# Antibody Fv variants against an Alteromonadaceae monooxygenase

The starting design was an antibody Fv modelled against a mostly helical surface of an antibiotic biosynthesis monooxygenase from Alteromonadaceae. All structures and binding effects here, however plausible, are predictions and were not measured.

Target: MYIVTVKFLINEGQMQAFMPAMLKQAEDSLSNEEACTVFDVAVSENNPNLVFLYEIYNSKADFEYHLETEHFKTFSDRVGPLVADKQVECFHLQK

Starting design: VH: QVQLVESGGGVVQPGRSLRLSCAASGFDFEDHNIHWVRQAPGKGLEWVAVISGGGDRQYSVDSVKGRFTISRDNSKNTLFLQMNSLRAEDTAVYYCAKRWSSVEEMLGLAVWGQGTTVTVSS VL: QSVLTQPPSVSAAPGQKVTISCSGSSSIIDKSFMSWYQQLPGTAPKLLIYDDNKRASGIPDRFSGSKSGTSTTLGITGLQTGDEADYYCGTWDDKFRRRVFGGGTKLTVL

Numbering is sequential along each chain, and binder residues are marked VH or VL.

VH Asp31, Arg57, Arg99 and Glu105 formed salt bridges with target Lys60, Asp62, Glu64 and Lys86, respectively, while VH Val103 and Leu107 supplied nonpolar contacts. VL Phe33 lay against target Phe72 and Lys73, and VL Asp52 paired with that same lysine. CDR-L3 engaged target Tyr65 and the stretch from Glu68 to Glu70.

## 1. VL Ser32→Tyr

VL Ser32→Tyr was predicted to impair binding severely relative to the start. The CDR-L1 serine had only grazed target Lys73, yet with tyrosine the Fv could not be placed reliably. The site may lack room for a large ring.

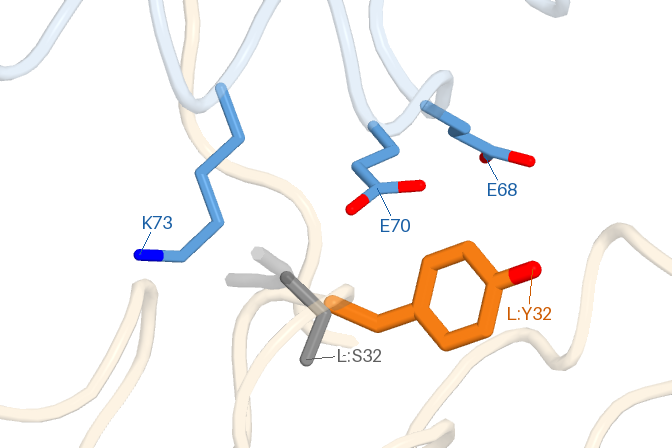
VL Ser32→Tyr near target Glu68, Glu70 and Lys73, with the old side chain gray, the new one orange and target residues blue. Only one of the repeated predictions is pictured each time, with dashes for its possible hydrogen bonds; the text counts only contacts that most of the models share.

## 2. VH Val103→Trp and VL Phe33→Glu

With VH Val103→Trp and VL Phe33→Glu, predicted binding was greatly reduced. The CDR-H3 valine had nestled against target Tyr2, Lys60 and Phe63, and the phenylalanine against target Phe72 and Lys73. No dependable complex emerged. Either crowding by tryptophan or the exchange of an aromatic surface for a charge could have been responsible.

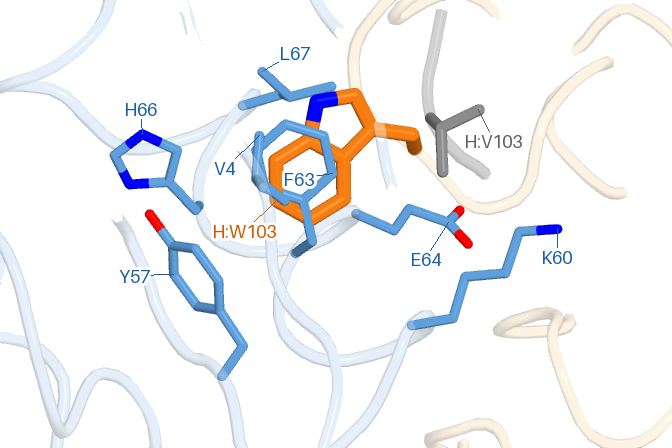
VH Val103→Trp, laid onto the earlier design's pose, near target Lys60, Phe63 and Leu67.

## 3. VL Asp52→Gln

VL Asp52→Gln was predicted to diminish binding sharply. The CDR-L2 aspartate had formed a salt bridge with target Lys73 while sitting near the like charge of target Asp77. Neutral glutamine left the binding mode uncertain, suggesting that the attraction had outweighed the repulsion.

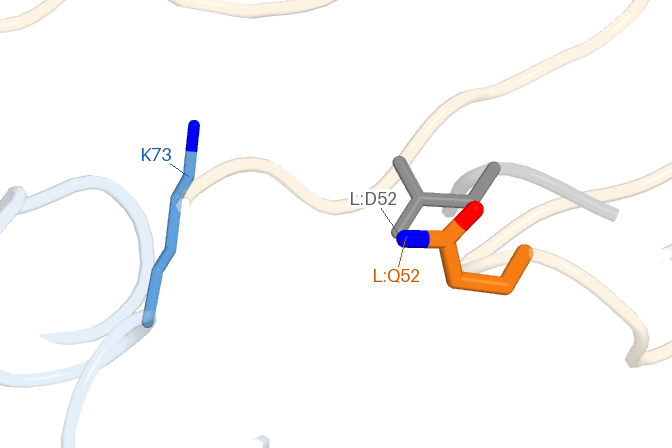
VL Asp52→Gln beside target Lys73.

## 4. VH Glu105→Arg

After VH Glu105→Arg, predicted binding was much reduced. The CDR-H3 glutamate had rested on target Leu67 and Phe72 and paired with target Lys86. The variant had no reliable placement, plausibly because arginine brought a positive charge toward that lysine.

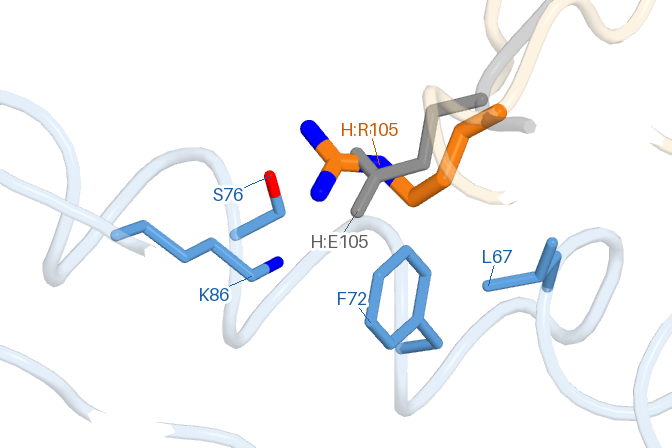
VH Glu105→Arg among target Leu67, Phe72, Ser76 and Lys86.

## 5. VH Asp31→Ile

The CDR-H1 mutation VH Asp31→Ile was predicted to impair binding heavily. Aspartate had met target Lys60 through both packing and a salt bridge. Branched, nonpolar isoleucine probably suited this charged neighbour poorly, and the complex could not be modelled with confidence.

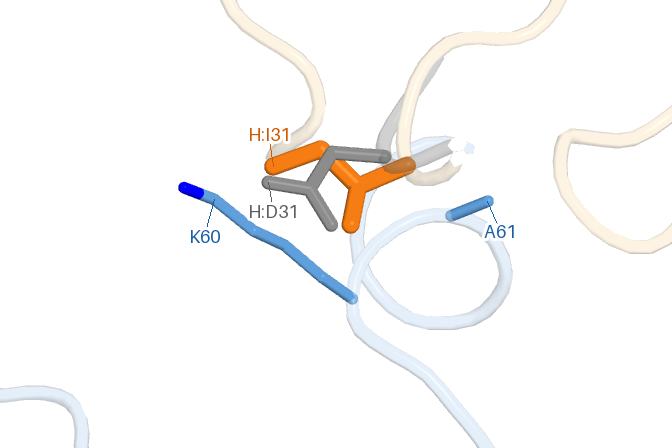
VH Asp31→Ile, overlaid on the earlier design's pose, with target Lys60 and Ala61.

## 6. VL Phe33→Asn

VL Phe33→Asn left predicted binding greatly reduced. The ring had covered target Phe72 and Lys73, a broad contact that a small polar amide presumably could not replace. No convincing bound arrangement was found, and the start remained the running best.

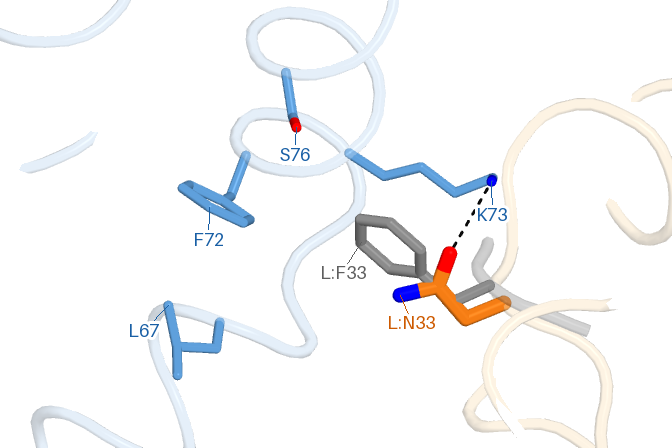
VL Phe33→Asn facing target Leu67, Phe72, Lys73 and Ser76.

## 7. VH Trp100→Gly and VL Arg97→Lys

Together, VH Trp100→Gly and VL Arg97→Lys were predicted to boost binding, and both were carried forward. The CDR-H3 tryptophan had made no steady target contact, whereas glycine brushed target Glu64. In CDR-L3, lysine kept the arginine's hydrogen bond to target Tyr65.

Nearby, VH His32 gained a hydrogen bond to target Glu64, and VH Arg99 gained packing against target Glu68. VH Asn33 shifted its packing from target Glu64 to Ala61 and lost its backbone hydrogen bond to the former, while VH Asp31 lost its salt bridge. Removing the bulky ring may have let the loops resettle, but neither mutation was tested alone.

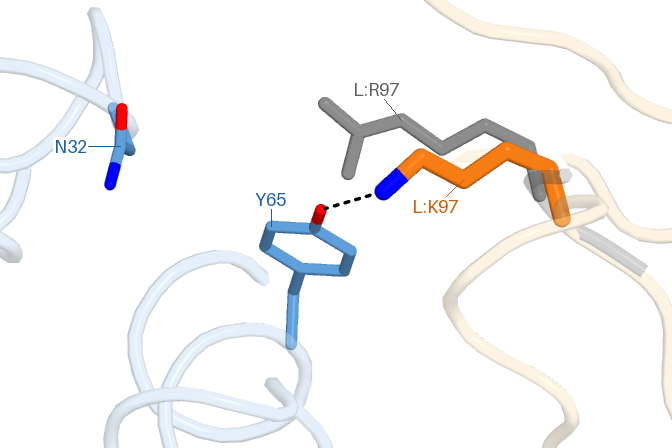
VL Arg97→Lys near target Asn32 and Tyr65.

## 8. VH His32→Leu and VH Asn33→Tyr

Combining VH His32→Leu with VH Asn33→Tyr was predicted to diminish binding steeply against the new running best. These CDR-H1 residues had hydrogen-bonded to target Glu64 and the backbone of target Ala61, respectively. Leucine's side chain cannot form such bonds and tyrosine is much larger than asparagine, so either might explain why the Fv no longer docked convincingly.

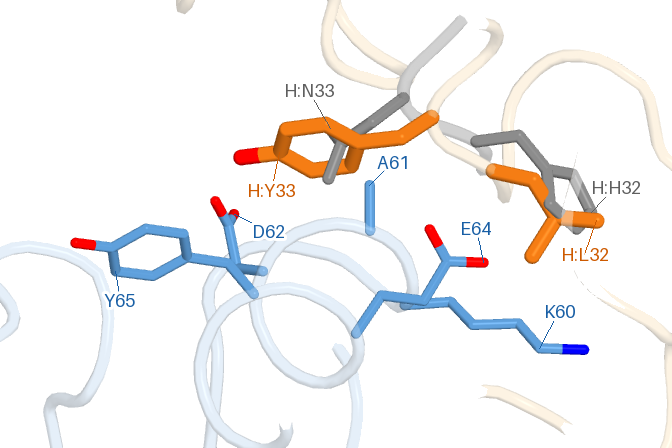
VH His32→Leu and VH Asn33→Tyr beside target Ala61, Glu64 and Tyr65.

## 9. VH Asp31→Trp and VL Phe33→Tyr

With VH Asp31→Trp and VL Phe33→Tyr, predicted binding was sharply reduced. The aspartate had contacted target Lys60 and shared a backbone hydrogen bond with target Ala61, while the phenylalanine lay on target Phe72 and Lys73. The variant's placement was uncertain, and the effect of tryptophan's bulk could not be separated from that of tyrosine's hydroxyl.

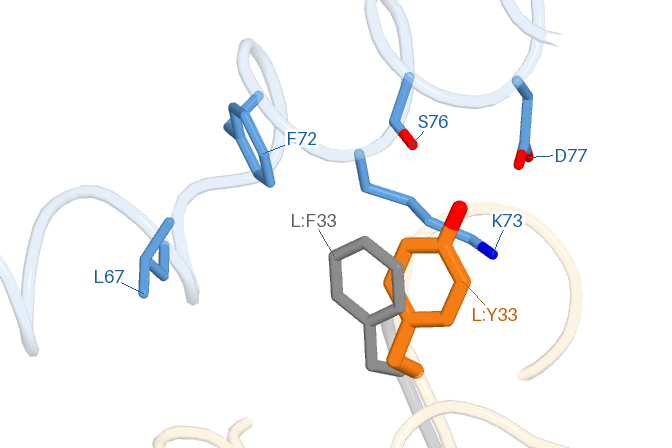
VL Phe33→Tyr, superimposed on the earlier design's pose, near target Phe72, Lys73 and Ser76.

## 10. VL Asp30→Gly and VL Ser32→Tyr

The CDR-L1 pair VL Asp30→Gly and VL Ser32→Tyr was predicted to impair binding severely. Both original residues had lightly touched target Lys73, and the aspartate also target Asp77. No reliable complex resulted. Given trial 1, tyrosine may have sufficed for the loss, leaving the glycine's effect unknown.

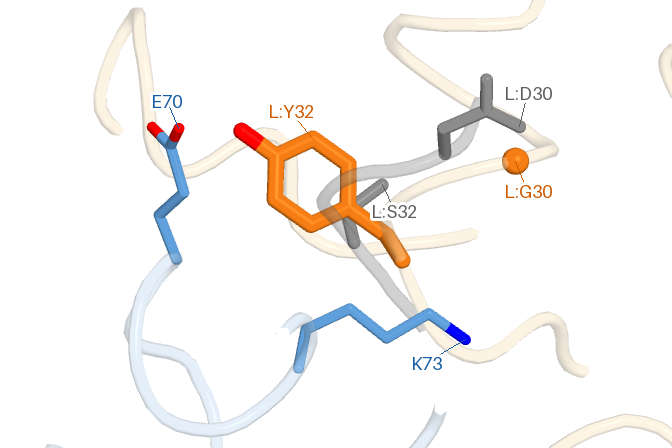
VL Asp30→Gly and VL Ser32→Tyr with target Glu70 and Lys73.

## 11. VH Arg99→Leu

VH Arg99→Leu was predicted to improve binding and joined the running best. The CDR-H3 arginine had both packed against and formed salt bridges with target Glu64 and Glu68, and leucine kept only the packing. VH Val103 gained contact with target Cys90, while VH Met106 lost contact with target Glu64. A compact fit against the glutamates' methylene groups may have mattered more here than pairing their charges.

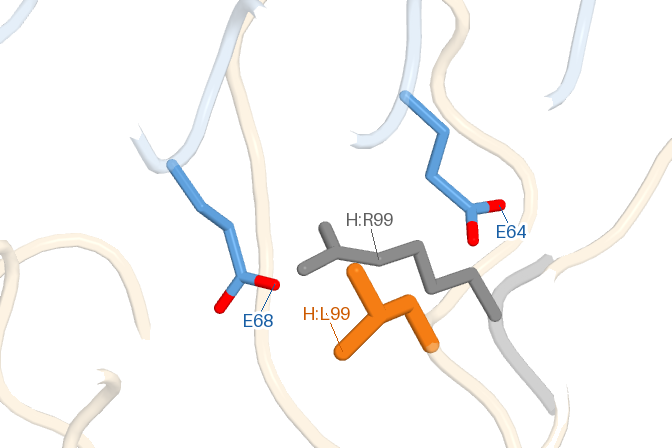
VH Arg99→Leu beside target Glu64 and Glu68.

## 12. VH Ser101→Asp

With VH Ser101→Asp, predicted binding was improved, and the mutation was kept. The CDR-H3 serine had no persistent target contact, whereas aspartate just reached target Lys60. VH Glu105 also regained its packing against target Leu67. Attraction to the lysine may have helped, although no salt bridge was seen.

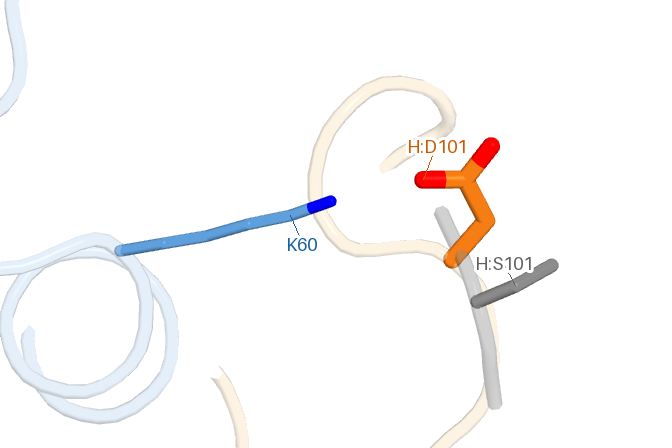
VH Ser101→Asp near target Lys60.

## 13. VH Glu30→Asp and VH Ser102→Gly

VH Glu30→Asp with VH Ser102→Gly was predicted to diminish binding. Either acid in CDR-H1 only skimmed target Ala61. In CDR-H3, glycine gave up serine's packing against target Phe63 and Glu64, and VH Glu105 lost its hold on target Leu67 and Lys86. The contacts made glycine the likelier cause, though it was not tested separately.

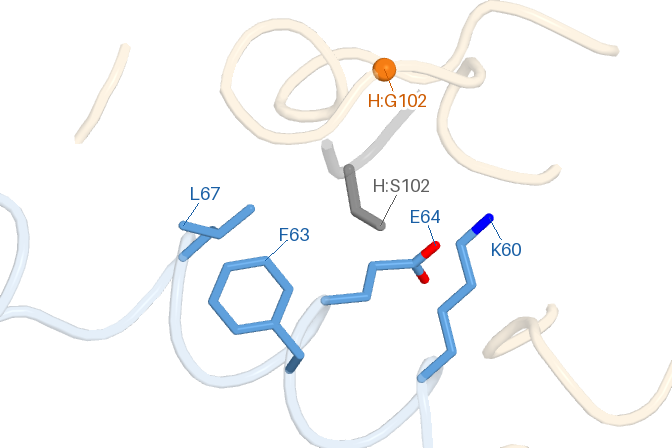
VH Ser102→Gly among target Lys60, Phe63, Glu64 and Leu67.

## 14. VH Val103→Pro

Following VH Val103→Pro, predicted binding was reduced. Valine had sat against target Cys90, whereas proline made only glancing contact with target Val88 and Cys90. VH Met106 gained packing against target Leu67, but VH Ser102 lost its packing with target Glu64, and VH Glu105 again lost both its interactions. Proline's constrained backbone may have reshaped the loop.

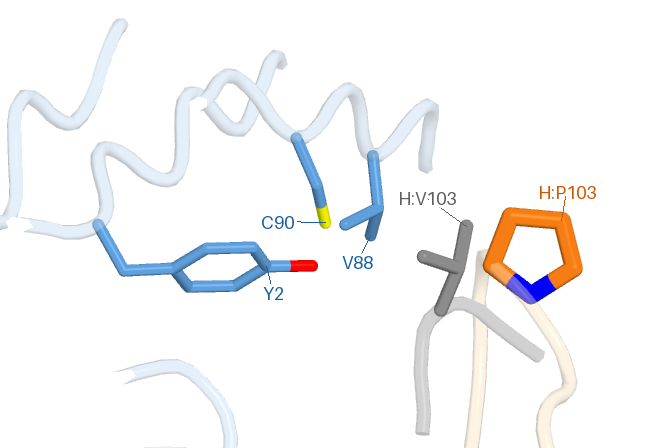
VH Val103→Pro near target Tyr2, Val88 and Cys90.

## 15. VH Asn33→Lys

VH Asn33→Lys was predicted to impair binding greatly. In the running best, asparagine hydrogen-bonded to target Glu64 and the backbone of target Ala61. Despite the nearby acid, lysine gave no trustworthy complex, probably because its long side chain could not reproduce those close bonds.

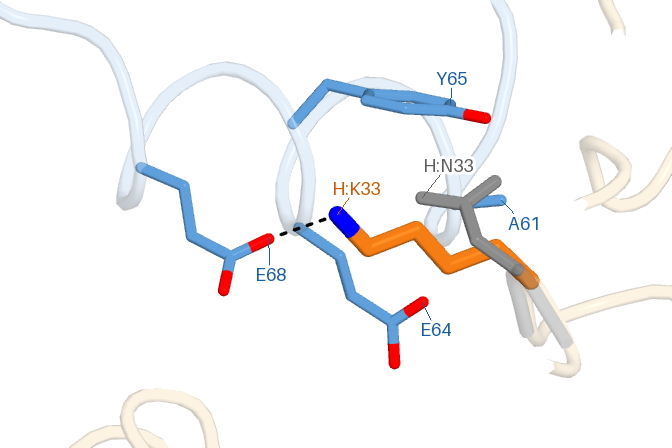
VH Asn33→Lys with target Ala61, Glu64, Tyr65 and Glu68.

## 16. VH Glu105→Asp and VL Asp94→Lys

When VH Glu105→Asp accompanied VL Asp94→Lys, predicted binding was much reduced. The glutamate had engaged target Leu67 and Lys86. The CDR-L3 aspartate had rested on target Thr69 and hydrogen-bonded to target Tyr65 and the backbone of target Glu70. Shorter reach at the first site, reversed charge at the second, or both could explain the lack of a well-defined complex.

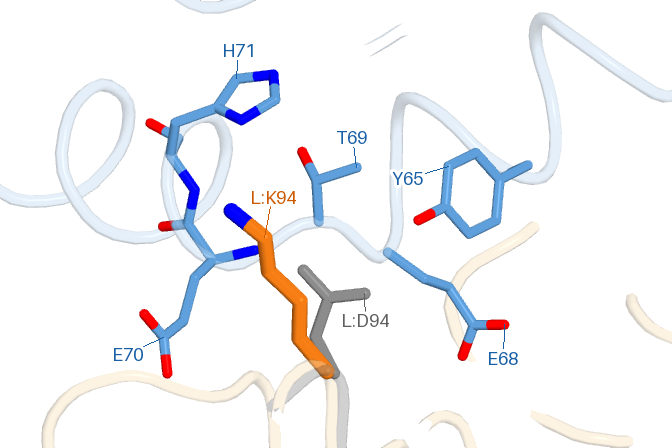
VL Asp94→Lys, laid onto the earlier design's pose, near target Tyr65, Thr69 and Glu70.

## 17. VL Ser32→Leu

VL Ser32→Leu was predicted to diminish binding sharply and was not kept. Leucine packed against target Glu70, where serine had only grazed target Lys73. These contacts did not explain the loss, although, as with tyrosine, extra bulk may have been unwelcome.

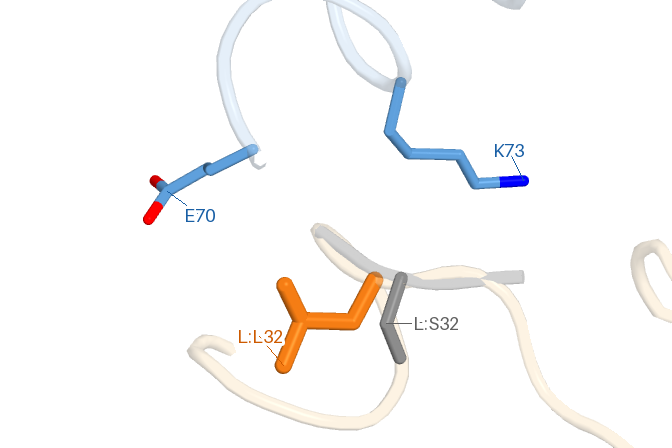
VL Ser32→Leu beside target Glu70 and Lys73.

## The best design and what the target favors

The design from trial 12 was best overall, with predicted binding greatly improved over the start. It carried VH Arg99→Leu, VH Trp100→Gly, VH Ser101→Asp and VL Arg97→Lys.

Final design: VH: QVQLVESGGGVVQPGRSLRLSCAASGFDFEDHNIHWVRQAPGKGLEWVAVISGGGDRQYSVDSVKGRFTISRDNSKNTLFLQMNSLRAEDTAVYYCAKLGDSVEEMLGLAVWGQGTTVTVSS VL: QSVLTQPPSVSAAPGQKVTISCSGSSSIIDKSFMSWYQQLPGTAPKLLIYDDNKRASGIPDRFSGSKSGTSTTLGITGLQTGDEADYYCGTWDDKFKRRVFGGGTKLTVL

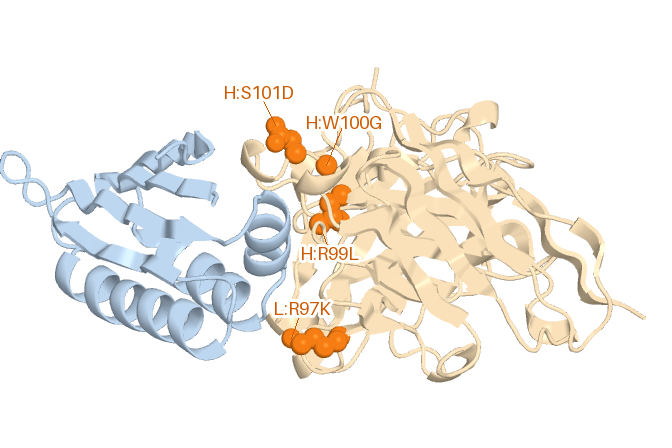
The final complex, with the target pale blue, the binder pale orange and side chains that differ from the start as orange spheres.

The predictions favored acids facing the target's lysines: VL Asp52 at Lys73, VH Glu105 at Lys86, and VH Asp31 and Asp101 near Lys60. They also favored phenylalanine at VL position 33 against target Phe72 and Lys73, and a compact hydrogen-bonding asparagine at VH position 33 beside target Ala61 and Glu64. VH His32 and VL Asp94 and Lys97 added hydrogen bonds, and VH Arg57 and VL Arg99 added salt bridges, though their individual contributions were not isolated.

In CDR-H3, the preferred VH residues were Leu99, even beside two target glutamates, and Val103 against target Cys90. Support for VH Gly100 and Ser102 came only from paired mutations. The predictions argued against bulk at VL position 32, lysine at VH position 33, proline at VH position 103, and removing or reversing the charges that face the target's lysines.